# Shaping a nanobody for an AraC effector-binding domain

The site on this AraC effector-binding domain-containing protein mixes aromatic and aliphatic side chains with charged and polar ones. A binder has to cover the greasy surfaces while compensating the polar groups for the water they lose.

Target sequence: MSNKQYEIVTKNGYRAVGMKWDGPWSDSQQLKNVIQTMSERVEELNHAVNPTMQLGLSYHYRPDGFTHYSMYEVTEEQSIPKDMIELHIPELTYFVTRHEKGENIGESYNKISRWLVESEYQAYTEPNVTYYEDTLPIKHERYPHDRDENDPHFEIWIPIVNKL

Starting nanobody: QVQLVESGGGSVQAGGSLRLSCAASGSAYINIYTGWYRQAPGKQRELVAAIDIVGSTKYADFVKGRFTISRDNAKNTVYLQMNSLKPEDTAVYYCKALFVVFSGLLEKEDYWGQGTQVTVSS

Modelled complex:
Amino acid sequence: MSNKQYEIVTKNGYRAVGMKWDGPWSDSQQLKNVIQTMSERVEELNHAVNPTMQLGLSYHYRPDGFTHYSMYEVTEEQSIPKDMIELHIPELTYFVTRHEKGENIGESYNKISRWLVESEYQAYTEPNVTYYEDTLPIKHERYPHDRDENDPHFEIWIPIVNKL
Amino acid sequence: QVQLVESGGGSVQAGGSLRLSCAASGSAYINIYTGWYRQAPGKQRELVAAIDIVGSTKYADFVKGRFTISRDNAKNTVYLQMNSLKPEDTAVYYCKALFVVFSGLLEKEDYWGQGTQVTVSS
Repeated sequence: MSNKQYEIVTKNGYRAVGMKWDGPWSDSQQLKNVIQTMSERVEELNHAVNPTMQLGLSYHYRPDGFTHYSMYEVTEEQSIPKDMIELHIPELTYFVTRHEKGENIGESYNKISRWLVESEYQAYTEPNVTYYEDTLPIKHERYPHDRDENDPHFEIWIPIVNKL
Repeated sequence: QVQLVESGGGSVQAGGSLRLSCAASGSAYINIYTGWYRQAPGKQRELVAAIDIVGSTKYADFVKGRFTISRDNAKNTVYLQMNSLKPEDTAVYYCKALFVVFSGLLEKEDYWGQGTQVTVSS
């Protein structure tokens, strides 16, 4: 059992608009630049549900990298600005916890993995997608706009399902 | 935090073999690059061999085919097989690993092991 506070949350399907990055594990600066660029362009999203909370949606883990969507949740009225794309997230149930300033990000994720092993849940995976051998193959993160980039706080939302 | 545990050092006669291990703790971390370095007394630390996440390797010229670096992703461990050891291979051997956390924030951290002594007698 984790000593950290957590919640199990079911969130309805939603629409997100933003920027896609797909690149190697080693290219952290390029990914950081995409995340920063999207945060600077949030004002182009007149129909953002919460413009102070940026989404980081990571998928498609592979030996040579992964896909990350830097986005904001939007309503149906939101048009898609130049060089942005839309994504539709299905209704999912999540294990939700916070990563606090001063904590080690890897340990925050290790605690989630240990929790899942002992729980009635397992990580959700998309149908017909091959994942690299990772116990948390889909990671949704939510970044407060006022985070310290050198020591951030953020929310971790891991899609889960009941074990079969 | 990642901890790197080096093992497999010791004393051998010239021509002998040793296998060094660099094992990482922390299941959320991906080891994207590991290098073995060595430092003899009074000398600078020098690269011996390196391997990346896709298995691509690099060797120092002095290795001359005697050492082999490999990785076991399931155990999060990198090995250095050292064959045909010579007295000039005597040194403290260090692993240095670059880790990435499986996060959209993509945090990279370099870690050094504590070092393991290799002594090759004539």

All structures and outcomes here come from a computational model, so they are plausible predictions that no measurement has checked. Each variant is made from the template, meaning the best design so far, and compared with it. Replacements are always in the binder, and numbering is sequential along each chain, with no antibody scheme.

## Variant 1

Would Val100Ile with Gly104Ser be a step backward for this binder? Yes, predicted binding worsens, and the template stays.

In the binder's CDR3 loop, Val100 rests on target Trp25, and the Gly104 backbone hydrogen-bonds to target Glu141. The variant cannot be placed reliably. Both replacements add bulk, so crowding is a possible cause.

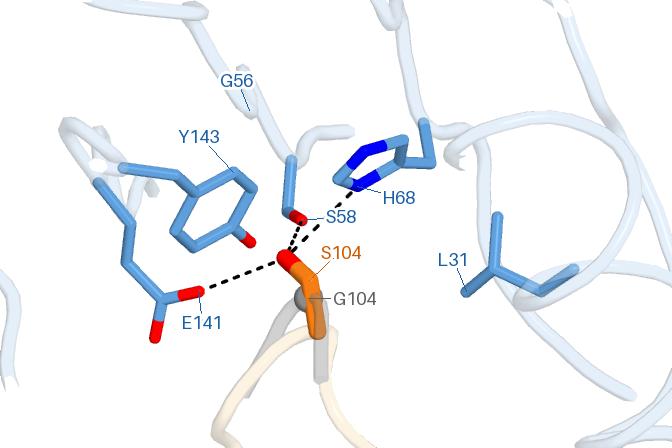
Gly104Ser near target Ser58, His68 and Glu141, with the old side chain gray, the new one orange and target residues blue. Only one of the repeated predictions is pictured each time, with dashes for its possible hydrogen bonds; the text goes by what most predictions agree on, which may be fewer bonds.

## Variant 2

Is this binder improved by Val101Gln and Leu106Met? It appears so in the model, and both enter the template.

Gln101 keeps valine's contacts with target Ile105 and Gly106. Met106, longer and more flexible than leucine, retains target Trp25, Ser28 and Phe66 and also reaches Leu31. Binder Gln1 gains a backbone hydrogen bond to target Glu107. Either replacement could account for the gain.

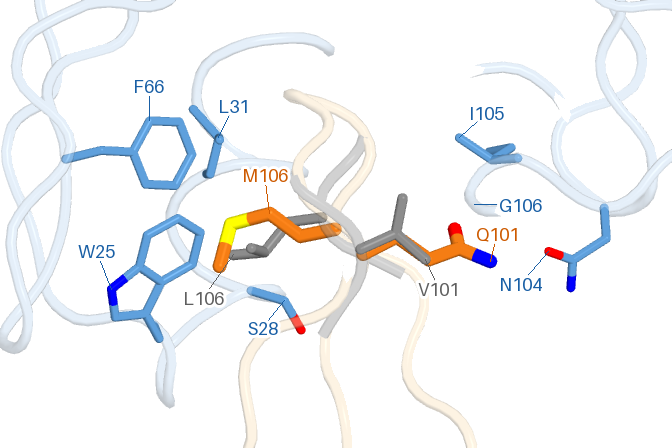
Leu106Met and Val101Gln with target Trp25, Leu31, Phe66 and Ile105.

## Variant 3

I only have budget for variants that improve binding. Does Gln101Val with Met106Ala qualify? It doesn't; predicted binding is about flat, so neither is kept.

Little Ala106 loses methionine's steady contacts, while Val101 moves from target Ile105 and Gly106 to Tyr109. A gain may offset a loss, or the methionine contacts may matter little.

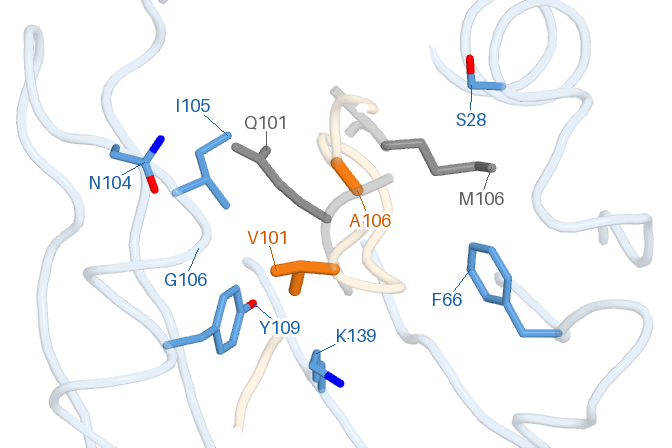
Met106Ala and Gln101Val with target Phe66, Ile105 and Tyr109.

## Variant 4

Would Lys108Arg and Glu109Arg set the binder back? Yes, modelled binding weakens, and both are dropped.

In CDR3, Arg108 keeps lysine's hydrogen bond to the target Ser26 backbone and adds one to Ser28. Position 109 only grazes target Asn104 either way. These contacts don't explain the loss, though the added positive charge might contribute.

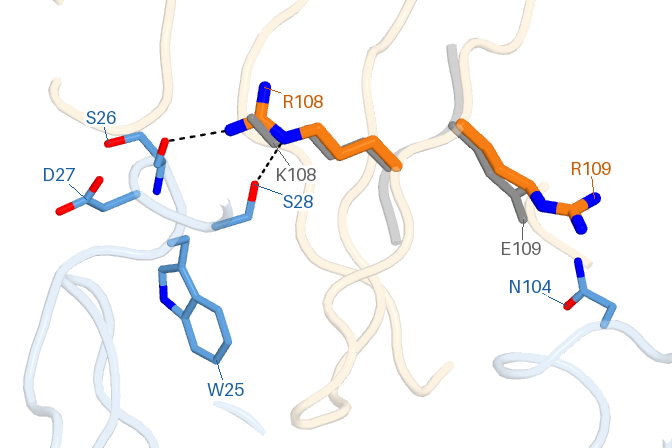
Lys108Arg and Glu109Arg with target Ser26, Ser28 and Asn104.

## Variant 5

Is the binder improved by Ile32Pro and Phe102Arg? It appears not; predicted binding worsens, leaving the template unchanged.

Pro32 in CDR1 nearly loses isoleucine's contact with target Trp25. Arg102 keeps target Lys139 and forms a salt bridge with Asp134, but gives up phenylalanine's contacts with Trp25 and Tyr61. The charge pair may not repay the lost nonpolar packing.

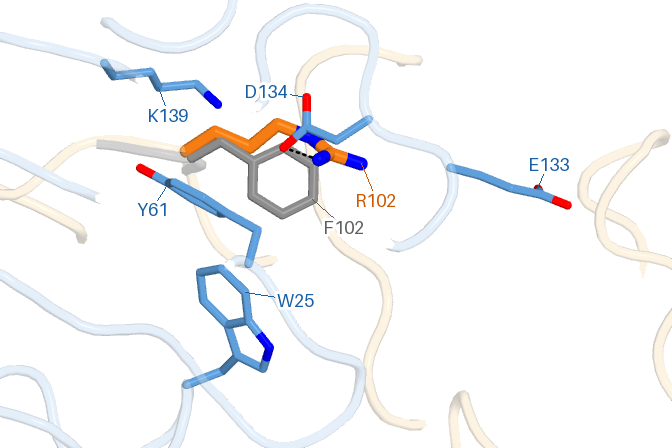
Phe102Arg with target Trp25, Tyr61, Asp134 and Lys139.

## Variant 6

If only improvements fit the budget, does Ile53Leu with Gln101Leu qualify? It doesn't; computed binding stays about level, and the template stands.

In CDR2, Leu53 keeps target Pro63 but loses Trp25. Leu101 trades target Ile105 and Gly106 for Tyr109. Elsewhere, binder Val54 gains target Pro63 and binder Ile30 leaves target Trp25, so packing seems merely redistributed.

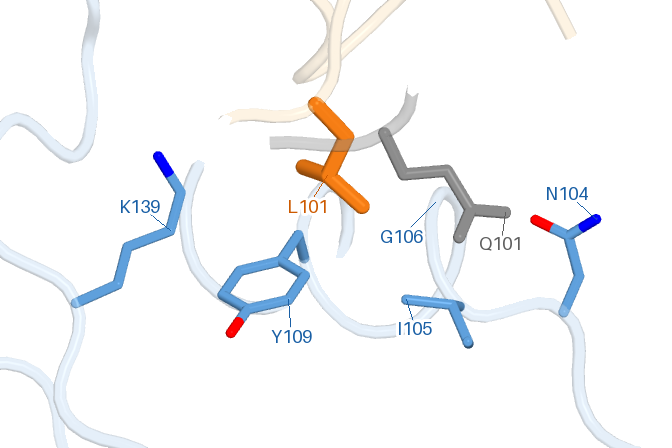
Gln101Leu with target Ile105, Gly106 and Tyr109.

## Variant 7

Would Ile32Pro with Gly104Ala be a step backward? Yes, a large one in predicted binding, and neither is kept.

The template's Ile32 touches target Trp25 and its Gly104 bonds to target Glu141, but the variant has no dependable pose. Even a methyl group may crowd position 104, although proline could also distort CDR1.

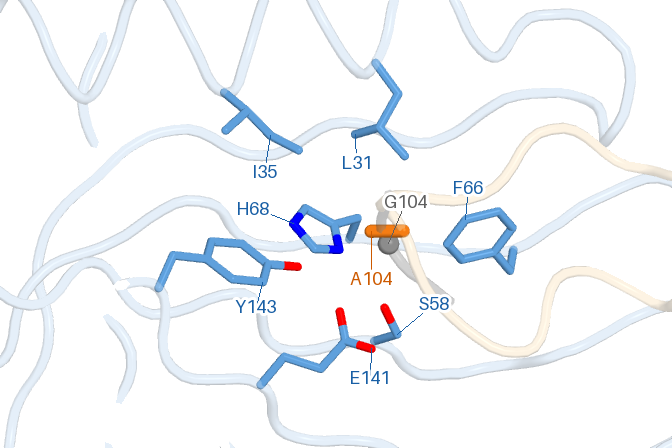
Gly104Ala with target Leu31, His68, Glu141 and Tyr143.

## Variant 8

Do Ser27Gly and Gly104Pro improve the binder? It appears not; modelled binding falls sharply, and the template stays.

Gly27 in CDR1 lacks the hydroxyl that bonds to target Asn110. Proline restricts the backbone at 104 and removes its amide hydrogen, plausibly disrupting the bond to target Glu141. The pose is too uncertain to confirm either effect.

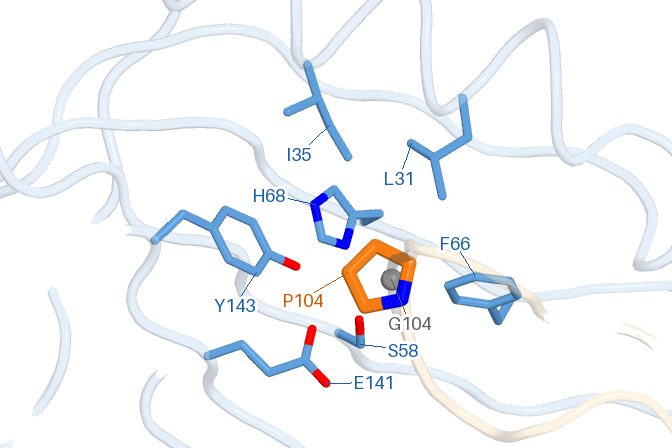
Gly104Pro with target Ser58, Phe66 and Glu141.

## Variant 9

Does Tyr29Phe with Met106Leu earn a place in a budget reserved for improvements? It doesn't; predicted binding goes down, and both are discarded.

Phe29 in CDR1 still touches target Gly106 but has no hydroxyl to bond with Asn104. Leu106 keeps target Ser28, Leu31 and Phe66 while losing Trp25. The two effects cannot be separated, so neither lost contact is shown to be essential.

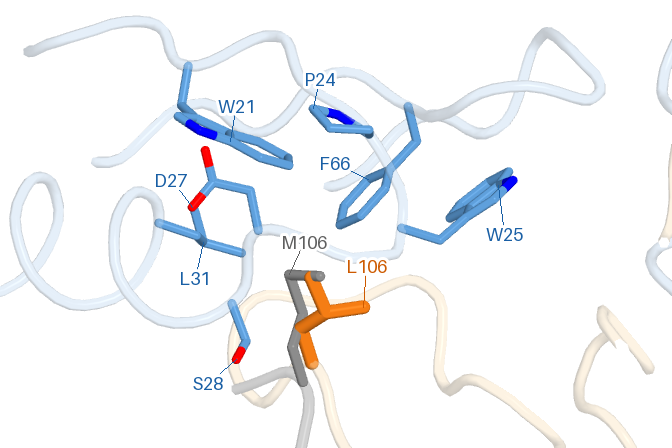
Met106Leu with target Trp25, Ser28, Leu31 and Phe66.

## Variant 10

Would Tyr29Gln and Ile30Met be a step backward? No, the prediction is more like standing still, and the template remains.

Gln29 keeps target Gly106 without the Asn104 bond, and Met30 leaves target Trp25 to brush Tyr61 and Tyr132. The binder shifts, bringing its Gln101 onto target Tyr109 and its Lys108 onto target Trp25, which may compensate.

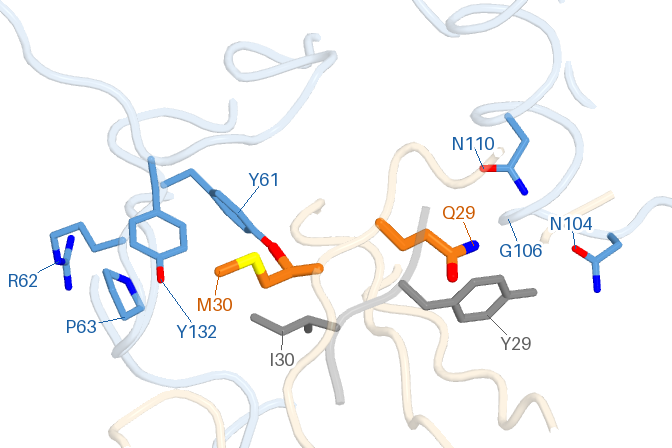
Ile30Met and Tyr29Gln with target Tyr61, Asn104, Gly106 and Tyr132.

## Variant 11

Is the binder improved by Gln101Val and Glu107Pro? It appears so; predicted binding rises, and both join the template.

Val101 keeps target Gly106 but loses Ile105, while Pro107 lies against target Ile105 as glutamate does. The contacts offer no clear explanation. Proline may stiffen CDR3 in a useful shape, or help by removing a charge beside a nonpolar residue.

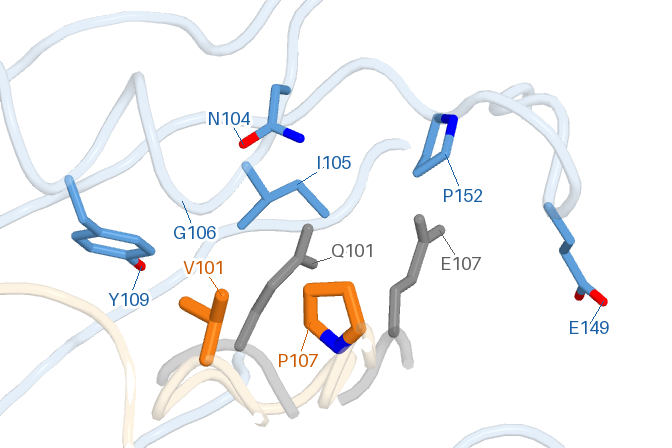
Gln101Val and Glu107Pro with target Ile105, Gly106 and Tyr109.

## Variant 12

With budget only for gains, does Ile30Leu with Pro107Leu qualify? It doesn't; computed binding drops steeply, and neither is retained.

Leu30 keeps target Trp25 and Tyr61, and Leu107 keeps target Ile105. With the partners unchanged, the cause may be the loss of proline's backbone restraint or the altered branching at position 30.

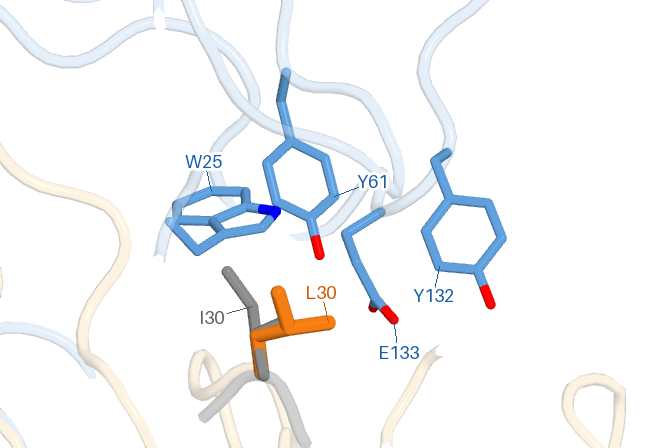
Ile30Leu with target Trp25, Tyr61 and Tyr132.

## Variant 13

Would Tyr29Ser and Leu105Met be a step backward? No, a predicted step forward, and this becomes the template.

Ser29 gives up target Asn104 and Gly106 and only skims Asn110, which loses its bond to binder Ser27. Met105 keeps target Ile105, Tyr143 and Phe154 and adds Pro152. Binder Phe102 and Lys108 gain target Asp64 and Trp25, respectively. Flexible methionine may fit this hydrophobic pocket better, though its contribution isn't isolated.

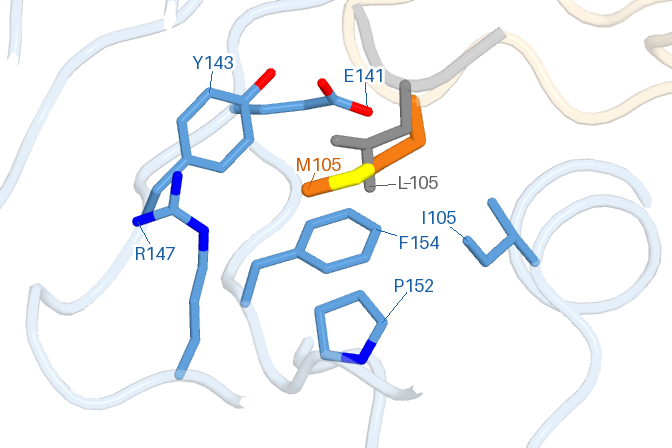
Leu105Met with target Ile105, Tyr143, Pro152 and Phe154.

## Variant 14

Is the binder improved by Gly104Lys and Lys108Tyr? It appears not; predicted binding is far worse, and the template holds.

In the template, Lys108 lies on target Trp25 and bonds to Ser28, while binder Gly104 bonds to target Glu141. No trustworthy pose emerges for the variant. Lysine could in principle pair with that glutamate, but probably lacks room.

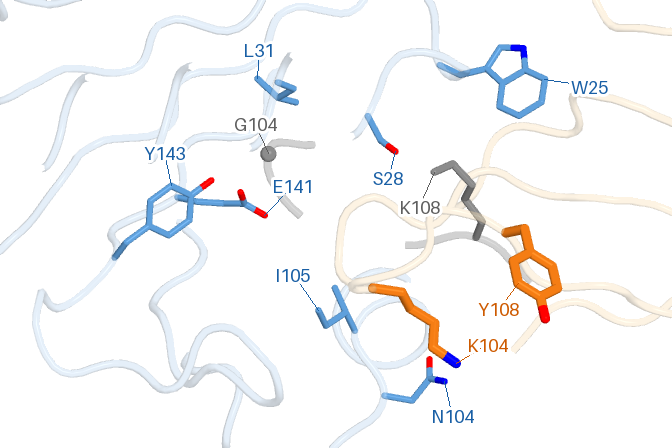
Lys108Tyr and Gly104Lys laid onto the template's pose, with target Trp25, Ser28 and Glu141.

## Variant 15

Does Ile53Leu with Phe102Leu qualify when only gains are funded? It doesn't; expected binding goes down, so both are set aside.

Leu53 exchanges target Pro63, Asp64 and Tyr132 for Trp25. Leu102 retains target Trp25, His60, Phe66 and the backbone bond to Lys139, but loses Asp64 and Gly65. A broad aromatic ring may cover this surface better, although position 53 could share the cost.

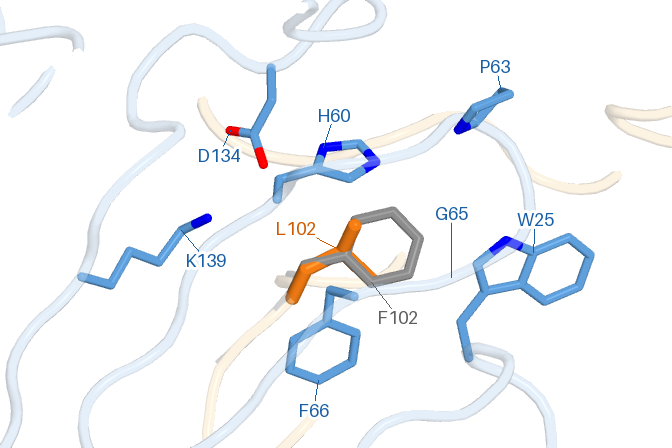
Phe102Leu with target Trp25, His60, Gly65 and Phe66.

## Variant 16

Would Val101Tyr and Pro107Ile set the binder back? Yes, predicted binding worsens greatly, and neither is adopted.

Tyr101 keeps target Tyr109, loses Lys139, and gains Gly106 and a hydrogen-bonded contact with Asn110. Ile107 still meets target Ile105. Binder Ile30 loses target His60 and Asp134, and binder Ile53 loses target Asp64. Tyrosine's bulk may displace neighboring loops, or removing proline may loosen CDR3.

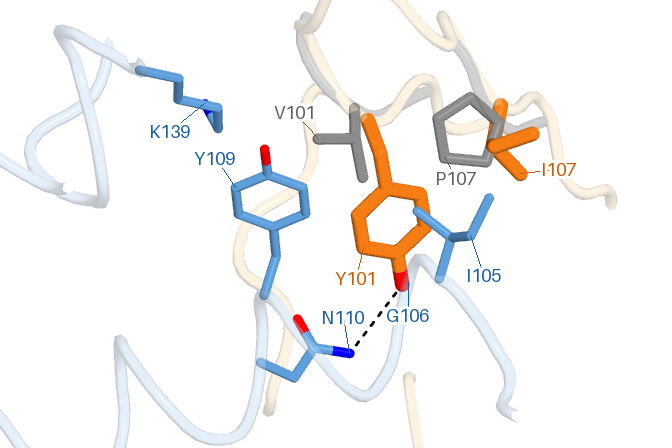
Val101Tyr and Pro107Ile with target Ile105, Tyr109 and Asn110.

## What this target wants

The best design is variant 13, carrying Tyr29Ser, Leu105Met, Leu106Met and Glu107Pro, with position 101 back at valine. It is predicted to bind far better than the starting nanobody, and its interface is modelled with confidence.

Final sequence: QVQLVESGGGSVQAGGSLRLSCAASGSASINIYTGWYRQAPGKQRELVAAIDIVGSTKYADFVKGRFTISRDNAKNTVYLQMNSLKPEDTAVYYCKALFVVFSGMMPKEDYWGQGTQVTVSS

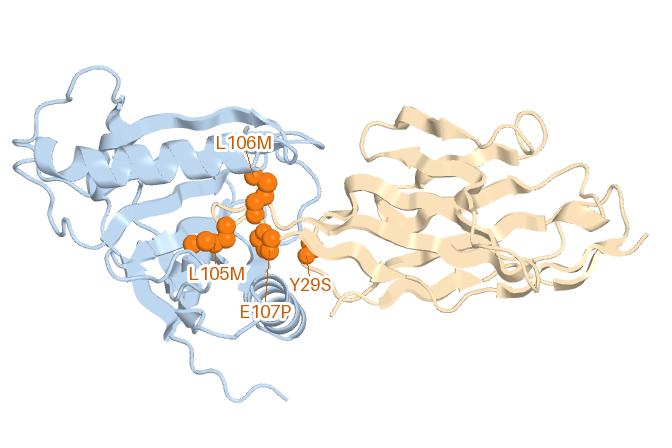
The final complex, with the target pale blue, the binder pale orange and side chains that differ from the start as orange spheres.

CDR3 carries most of the interface. Because replacements come in pairs, the preferences at single positions are inferences.

The predictions favor glycine at binder position 104, which joins Ser103 in hydrogen-bonding to target Glu141. Around it they favor nonpolar side chains: aromatic Phe102 against target Trp25, His60 and Phe66; flexible Met105 against target Tyr143, Pro152 and Phe154; and, less certainly, Met106 against target Trp25 and Leu31. Compact Val101 and rigid Pro107 support this arrangement.

Outside CDR3, binder Ile32 covers target Trp25, and binder Ile30 and Ile53 both meet target Tyr132. Binder position 29 can be small and polar.

The predictions argue against adding a side chain at 104, removing the ring at 102, exchanging Pro107 for a branched aliphatic residue, or placing arginines at both 108 and 109. They also caution against trusting an extra hydrogen bond or salt bridge alone, since several variants gain one and still lose predicted binding.